Scientist: A loop tryptophan stands out in this site, alongside a patch of strands and a run of aspartates. The target is a DUF3168 domain-containing protein from Selenomonadaceae, and the binder is a nanobody, numbered sequentially rather than by an antibody scheme.

The target is: MSVLSEVYQSLKASADVTSLLAEGRKSIYHGWSKDAGSYPVLIYGIAADVPHITADNREVSHFVTIRIHIVTKNGAFTKLFHAVNAAMVNLGYMRKMCNEVNDDDLRIMICDYTISKKVEE

The starting nanobody is: QVQLQESGGGLVQAGGSLRLSCAASGSISSIKAMGWYRQAPGKEREQVAGINSSGMTYYADSVKGRFTISRDNDTVYLQMNSLKPEDTAVYYCAASLRYFFYKESDIKYWGQGTQVTVSS

Computed backbone of the complex, before any changes:
Amino acid sequence: MSVLSEVYQSLKASADVTSLLAEGRKSIYHGWSKDAGSYPVLIYGIAADVPHITADNREVSHFVTIRIHIVTKNGAFTKLFHAVNAAMVNLGYMRKMCNEVNDDDLRIMICDYTISKKVEE
Amino acid sequence: QVQLQESGGGLVQAGGSLRLSCAASGSISSIKAMGWYRQAPGKEREQVAGINSSGMTYYADSVKGRFTISRDNDTVYLQMNSLKPEDTAVYYCAASLRYFFYKESDIKYWGQGTQVTVSS
Repeated sequence: MSVLSEVYQSLKASADVTSLLAEGRKSIYHGWSKDAGSYPVLIYGIAADVPHITADNREVSHFVTIRIHIVTKNGAFTKLFHAVNAAMVNLGYMRKMCNEVNDDDLRIMICDYTISKKVEE
Repeated sequence: QVQLQESGGGLVQAGGSLRLSCAASGSISSIKAMGWYRQAPGKEREQVAGINSSGMTYYADSVKGRFTISRDNDTVYLQMNSLKPEDTAVYYCAASLRYFFYKESDIKYWGQGTQVTVSS
């Protein structure tokens, strides 16, 4: 199962996440999506996937960073942030940052989650 | 107060490659996303690819797997591989003040366009 599919399934399976989204699991988008029409929604994607150097010519892990945008019109992030964070931590990700930005009438919290994956995984 | 300067267009045989560049200058700190549109003769202008300041990318279905958008500082690149005659169009660099734009009306700044012609 791909990294993106695992992230989607974890977010979709969390009732704490989907109950707070405008249209439940339908409000979880991979990447640059169309105008959602109702909020809040989640937008996720790969922000980085960088290889490690091998030790003694053996394959090493690579770091994958998932960026999750919590997109609202009112900036009420707290409950949805905690739910998303719990789902990502449950997958073994470490949160590296969260920032808030405005995008016209949207209030967005952008969170990066990083995990080390072995090449064969 | 933002200028977009395109380069890299031209004539290429089918199956070939081109790399388009778009350099942004001026008051560029407000730009949240950049990308490429194209317009073939007799057709409506369509979005081809985009990249925003949060690192998310978009590709039209017709170019997925063949085109790659990337950014280096204030310059955005479109690497176009496995070109087909139907890729023939004027390609426009576009810049938006929004992270996630959905319509041409969300584009604040346009380049002048560069011709890409793919011969069979």

How do they meet?

Colleague: The structures are computed, so every effect on binding is a prediction, not a measurement. Binder A33, N52, Y58 and F101 gather around that tryptophan, W32. Binder S54, M56 and F100 meet the strands around target H69. In CDR3, R98 and Y99 reach target D103, while Y102 lies along the loop following the tryptophan.

Scientist: What does R98Y do in CDR3?

Colleague: It scores below the starting design. The arginine forms a salt bridge with target D103 and rests against D104, whereas the tyrosine cannot be placed reliably. Removing a positive charge beside these aspartates probably explains the loss, and R98 stays.

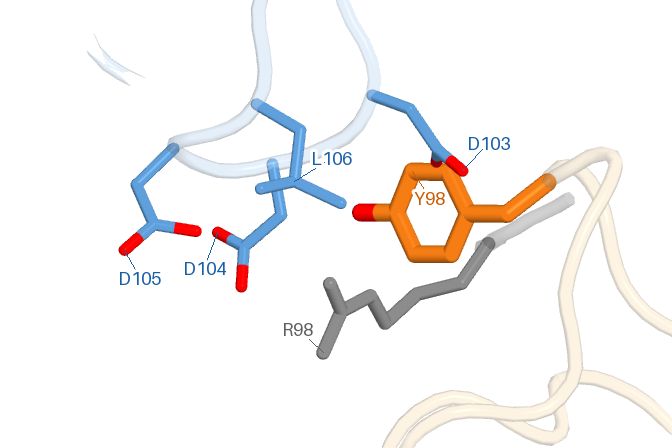
R98Y near target D103, D104 and D105, with the old side chain gray, the new one orange and target residues blue. Throughout, dashed lines are the polar contacts of just the one model drawn; the text follows the consensus of the predictions, so the two can differ.

Scientist: And Y58M+Y102R, in CDR2 and CDR3?

Colleague: That is a predicted gain, and it becomes the best design so far. M58 keeps the tyrosine's contact with target W32 and adds K34. R102 still lies against target S33 and K34, trading contact with D35 for a hydrogen bond to Y39. Elsewhere, binder R98 gains a salt bridge to target D104, and binder A33 leaves the tryptophan. Flexible side chains may follow this loop better than rings, though neither substitution can be credited alone.

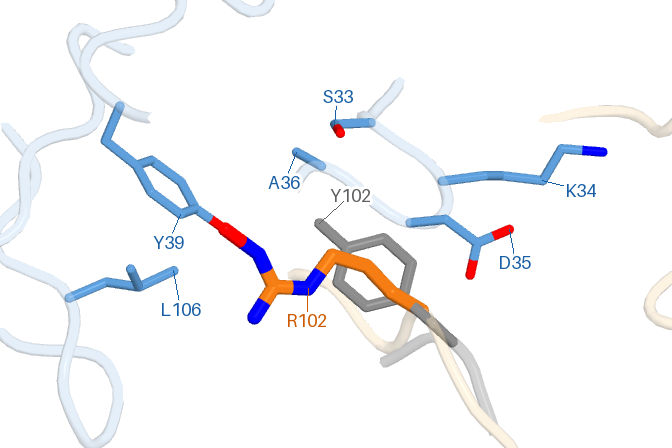
Y102R with target S33, K34, D35 and Y39.

Scientist: With those in place, how does F100Y in CDR3 fare?

Colleague: It scores below the best design so far and is dropped. The phenylalanine nestles among target W32, I43, H69 and I108, a largely hydrophobic patch. The added hydroxyl may be hard to accommodate in this design, but the tyrosine's position is too uncertain to tell.

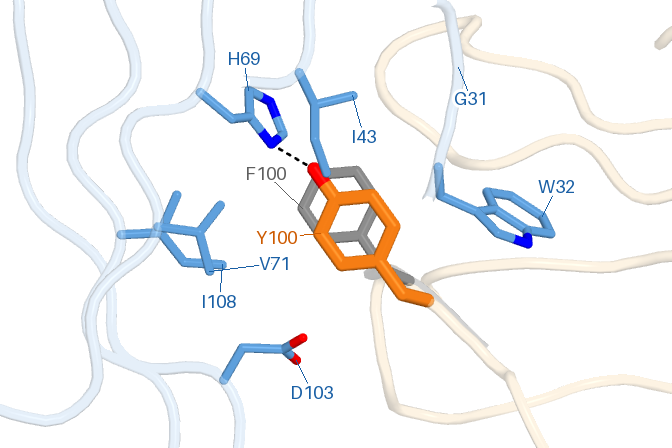
F100Y with target W32, I43, H69 and I108.

Scientist: What about Y99M, next door?

Colleague: This mutant scores above the best design so far and replaces it. Methionine keeps the tyrosine's packing and backbone hydrogen bond with target D103, while giving up V101. In CDR1, K32 gains a salt bridge to target D103 and a hydrogen bond to the backbone of target N102, and A33 returns to the tryptophan. Binder R102 loses its bond to target Y39. The slimmer side chain may let CDR1 settle closer.

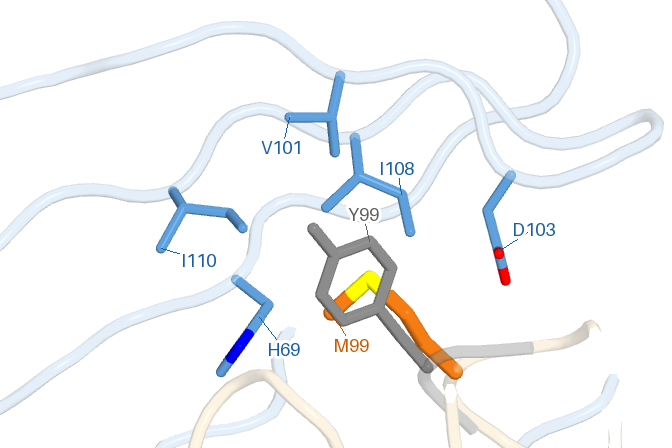
Y99M with target V101, D103 and I110.

Scientist: Over in CDR2, what comes of S54Q?

Colleague: A large predicted loss. The serine hydrogen-bonds to target H69, sits against it and makes a backbone hydrogen bond with target R67. The glutamine has no dependable placement, and I suspect it is too long for that close arrangement.

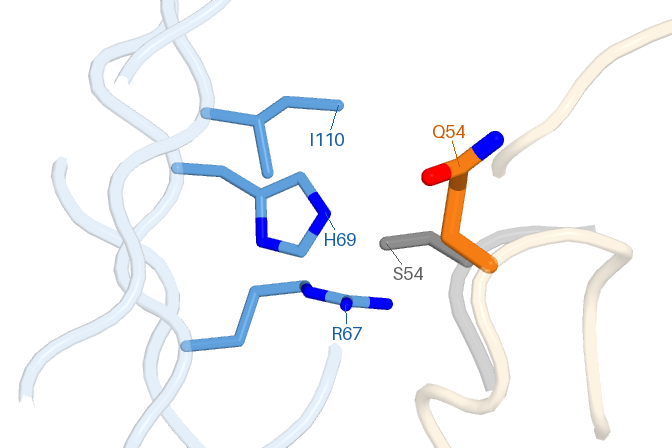
S54Q with target R67, H69 and I110.

Scientist: And N52D in the same loop?

Colleague: It scores far below the best design so far. The asparagine lies against target W32, and where the aspartate would sit is unclear. Their shapes are nearly identical, so the likely cost is putting a negative charge against the indole, where water has limited access.

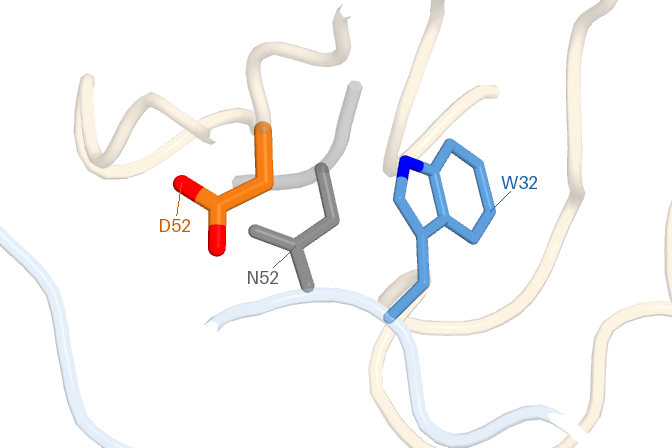
N52D beside target W32.

Scientist: Back in CDR3, how does F100V do?

Colleague: The predicted loss is large. Phenylalanine touches target W32, I43 and H69, but valine makes only a backbone hydrogen bond to target D103. Binder K32 loses its salt bridge and hydrogen bond, and S54 loses its packing on target H69. New contacts from binder M56 and M99 do not compensate. Valine is hydrophobic, but apparently too short to replace the ring.

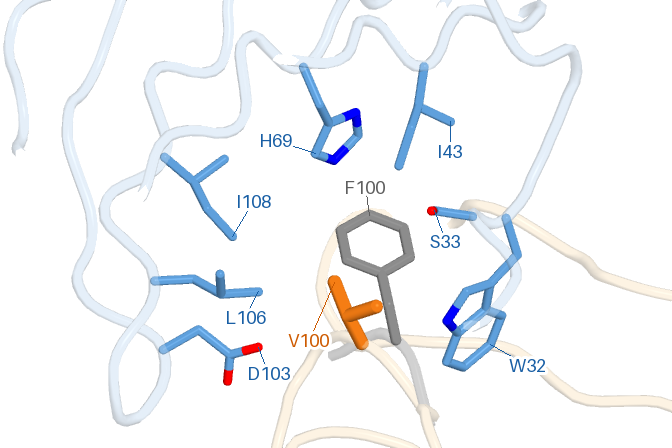
F100V with target W32, I43, H69 and D103.

Scientist: What happens with M99N+F100H?

Colleague: The pair scores far below the best design so far. M99 normally lies against target D103 and F100 against target W32, I43 and H69, but neither replacement can be located with confidence. Both are more polar, which may suit this surface poorly, although their effects cannot be separated.

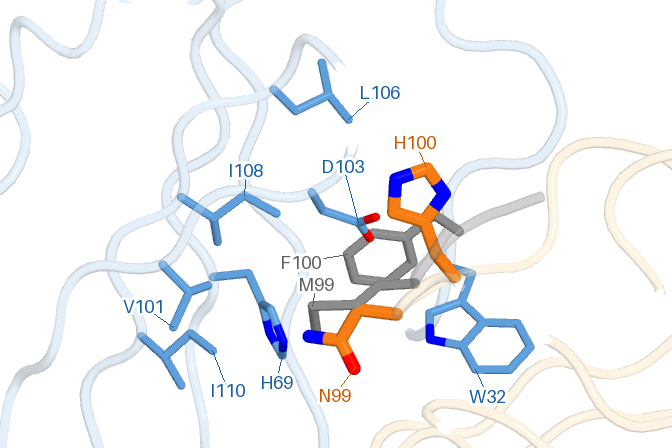
M99N+F100H with target W32, H69, D103 and I108.

Scientist: How about S54N in CDR2?

Colleague: It brings a large predicted loss. Asparagine still hydrogen-bonds to target R67 and H69, but lacks the serine's backbone bond to the first and its packing on the second. Binder K32 also loses its bond to target N102. Even a little extra bulk may displace the loop.

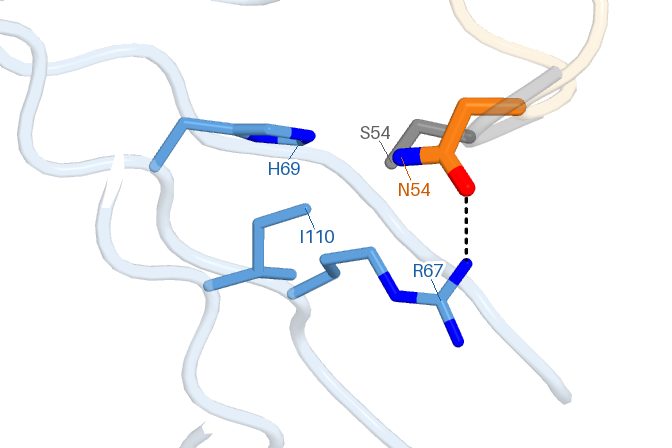
S54N with target R67 and H69.

Scientist: Where does F100Q land?

Colleague: It scores far below the best design so far. The ring's contacts with target W32, I43 and H69 give way to a glutamine of uncertain position. A flexible amide is probably a poor substitute for a broad, nonpolar face.

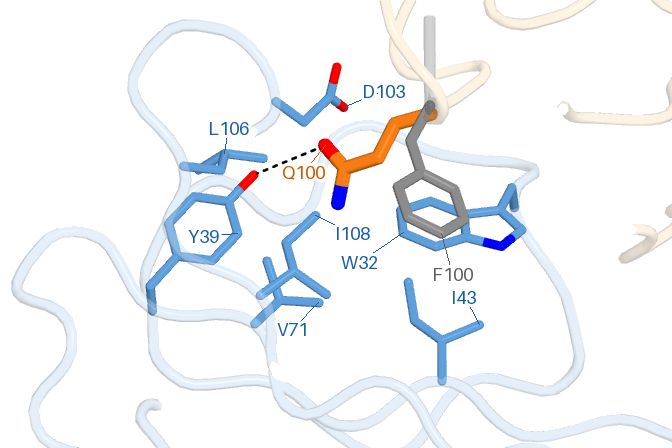
F100Q with target W32, I43, V71 and I108.

Scientist: What if a side chain is removed, as in R98G?

Colleague: That gives a predicted loss, so the arginine stays. Here R98 forms salt bridges with target D104 and D105, while glycine only grazes D103. Binder F101 also loses its backbone hydrogen bond to target W32. The missing charge is a likely cause, perhaps along with a looser CDR3.

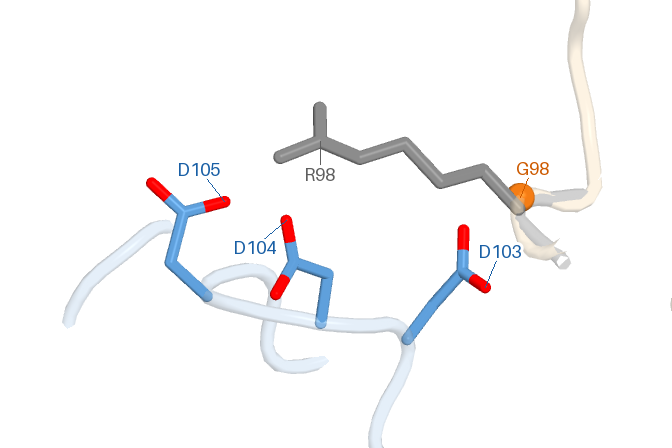
R98G with target D103, D104 and D105.

Scientist: What does F100Y do on the present design?

Colleague: It scores above the best design so far and is carried forward. Tyrosine keeps the contacts with target W32, I43 and H69, adds V71, L106 and I108, and hydrogen-bonds to H69. Binder M56 spreads onto target I43, Y44 and R67. In exchange, binder K32 loses its bond to target N102, and binder A33 and S54 lose their packing. The only sequence difference from the earlier F100Y mutant is methionine instead of tyrosine at 99, which may give the ring freedom to seat itself.

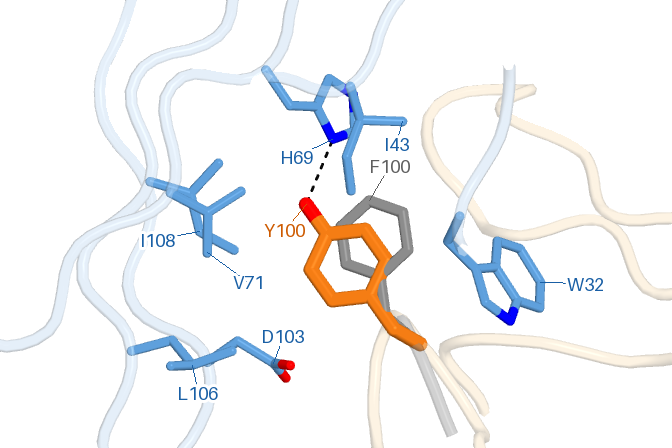
F100Y with target W32, I43, H69, V71, L106 and I108.

Scientist: From there, what about Y100S?

Colleague: A large predicted loss follows. Tyrosine spans the hydrophobic patch and bonds to target H69, while the serine's placement is unresolved. A hydroxyl seems to be of little use without the ring that positions it and fills the space.

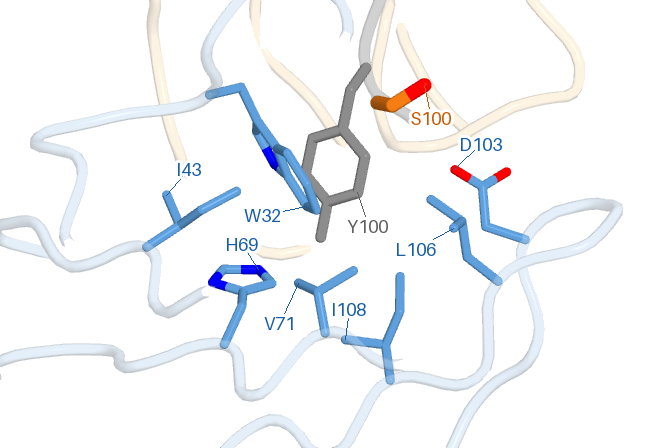
Y100S with target W32, H69, V71 and L106.

Scientist: And S54W+R102E, across CDR2 and CDR3?

Colleague: This mutant scores far below the best design so far. W54 keeps the backbone bond to target R67 and presses against R67, H69, M97, V101 and I110, but loses the hydrogen bond to H69. E102 touches only target K34, giving up S33 and the arginine's bond to the A36 backbone. Binder A33 regains target W32, yet binder R98 loses its salt bridges to target D103 and D104. Bulk at 54, charge reversal at 102 or both could be responsible.

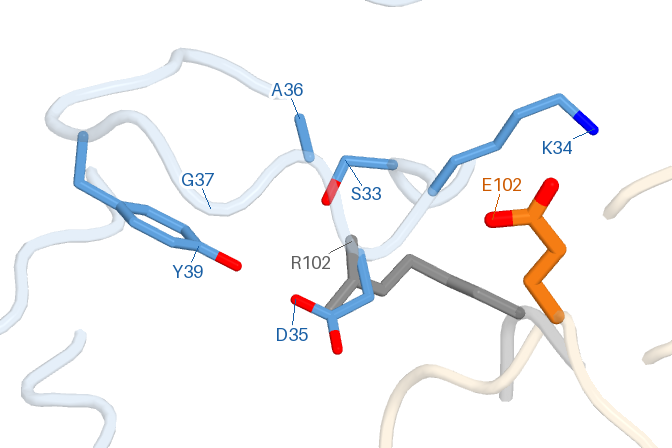
R102E with target S33, K34, D35 and A36.

Scientist: How does M56I+L97F compare, in those same loops?

Colleague: It scores about level, so the best design so far stands. I56 retains target G31, R67 and H69 but loses the methionine's contacts with W32, I43 and Y44. Binder residue 97 only brushes target D103 either way. The contacts do not explain why the lost packing makes so little difference.

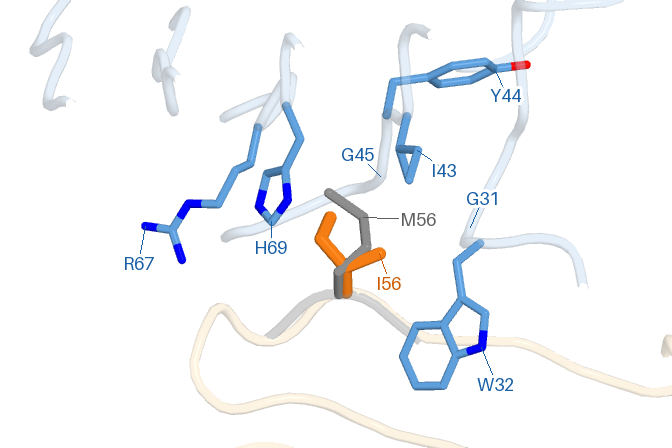
M56I with target G31, W32, I43, Y44, R67 and H69.

Scientist: Which design is best overall?

Colleague: The one carrying Y58M+Y99M+F100Y+Y102R. It scores far above the start, and its interface is predicted with moderate confidence.

Its sequence is: QVQLQESGGGLVQAGGSLRLSCAASGSISSIKAMGWYRQAPGKEREQVAGINSSGMTMYADSVKGRFTISRDNDTVYLQMNSLKPEDTAVYYCAASLRMYFRKESDIKYWGQGTQVTVSS

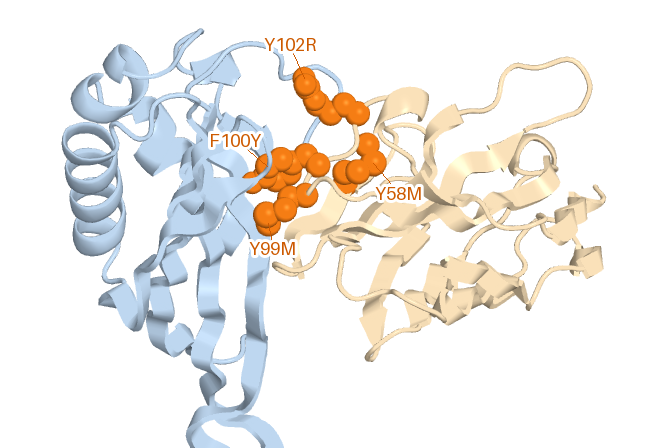
The final complex, with the target pale blue, the binder pale orange and the side chains of Y58M+Y99M+F100Y+Y102R as orange spheres.

Scientist: So what does this target want from a binder?

Colleague: The predictions favor surrounding target W32 with uncharged side chains, here binder N52, M56, M58, Y100 and F101, supported by backbone hydrogen bonds from T57 and F101. At binder position 100 they favor a large aromatic ring over the hydrophobic strands, with tyrosine preferred to phenylalanine when methionine occupies 99. A small serine suits position 54, beside target R67 and H69. The target's D103 to D105 stretch calls for positive charge, supplied by binder R98 and K32. Binder M58 and R102 are favored as a pair, while 56 and 97 appear to allow some hydrophobic variation.

They disfavor a negative charge at 52, larger residues at 54, removing the arginine at 98, and small or nonaromatic residues at 100. Glutamate at 102 and asparagine at 99 are suspect, though each appears only alongside another substitution.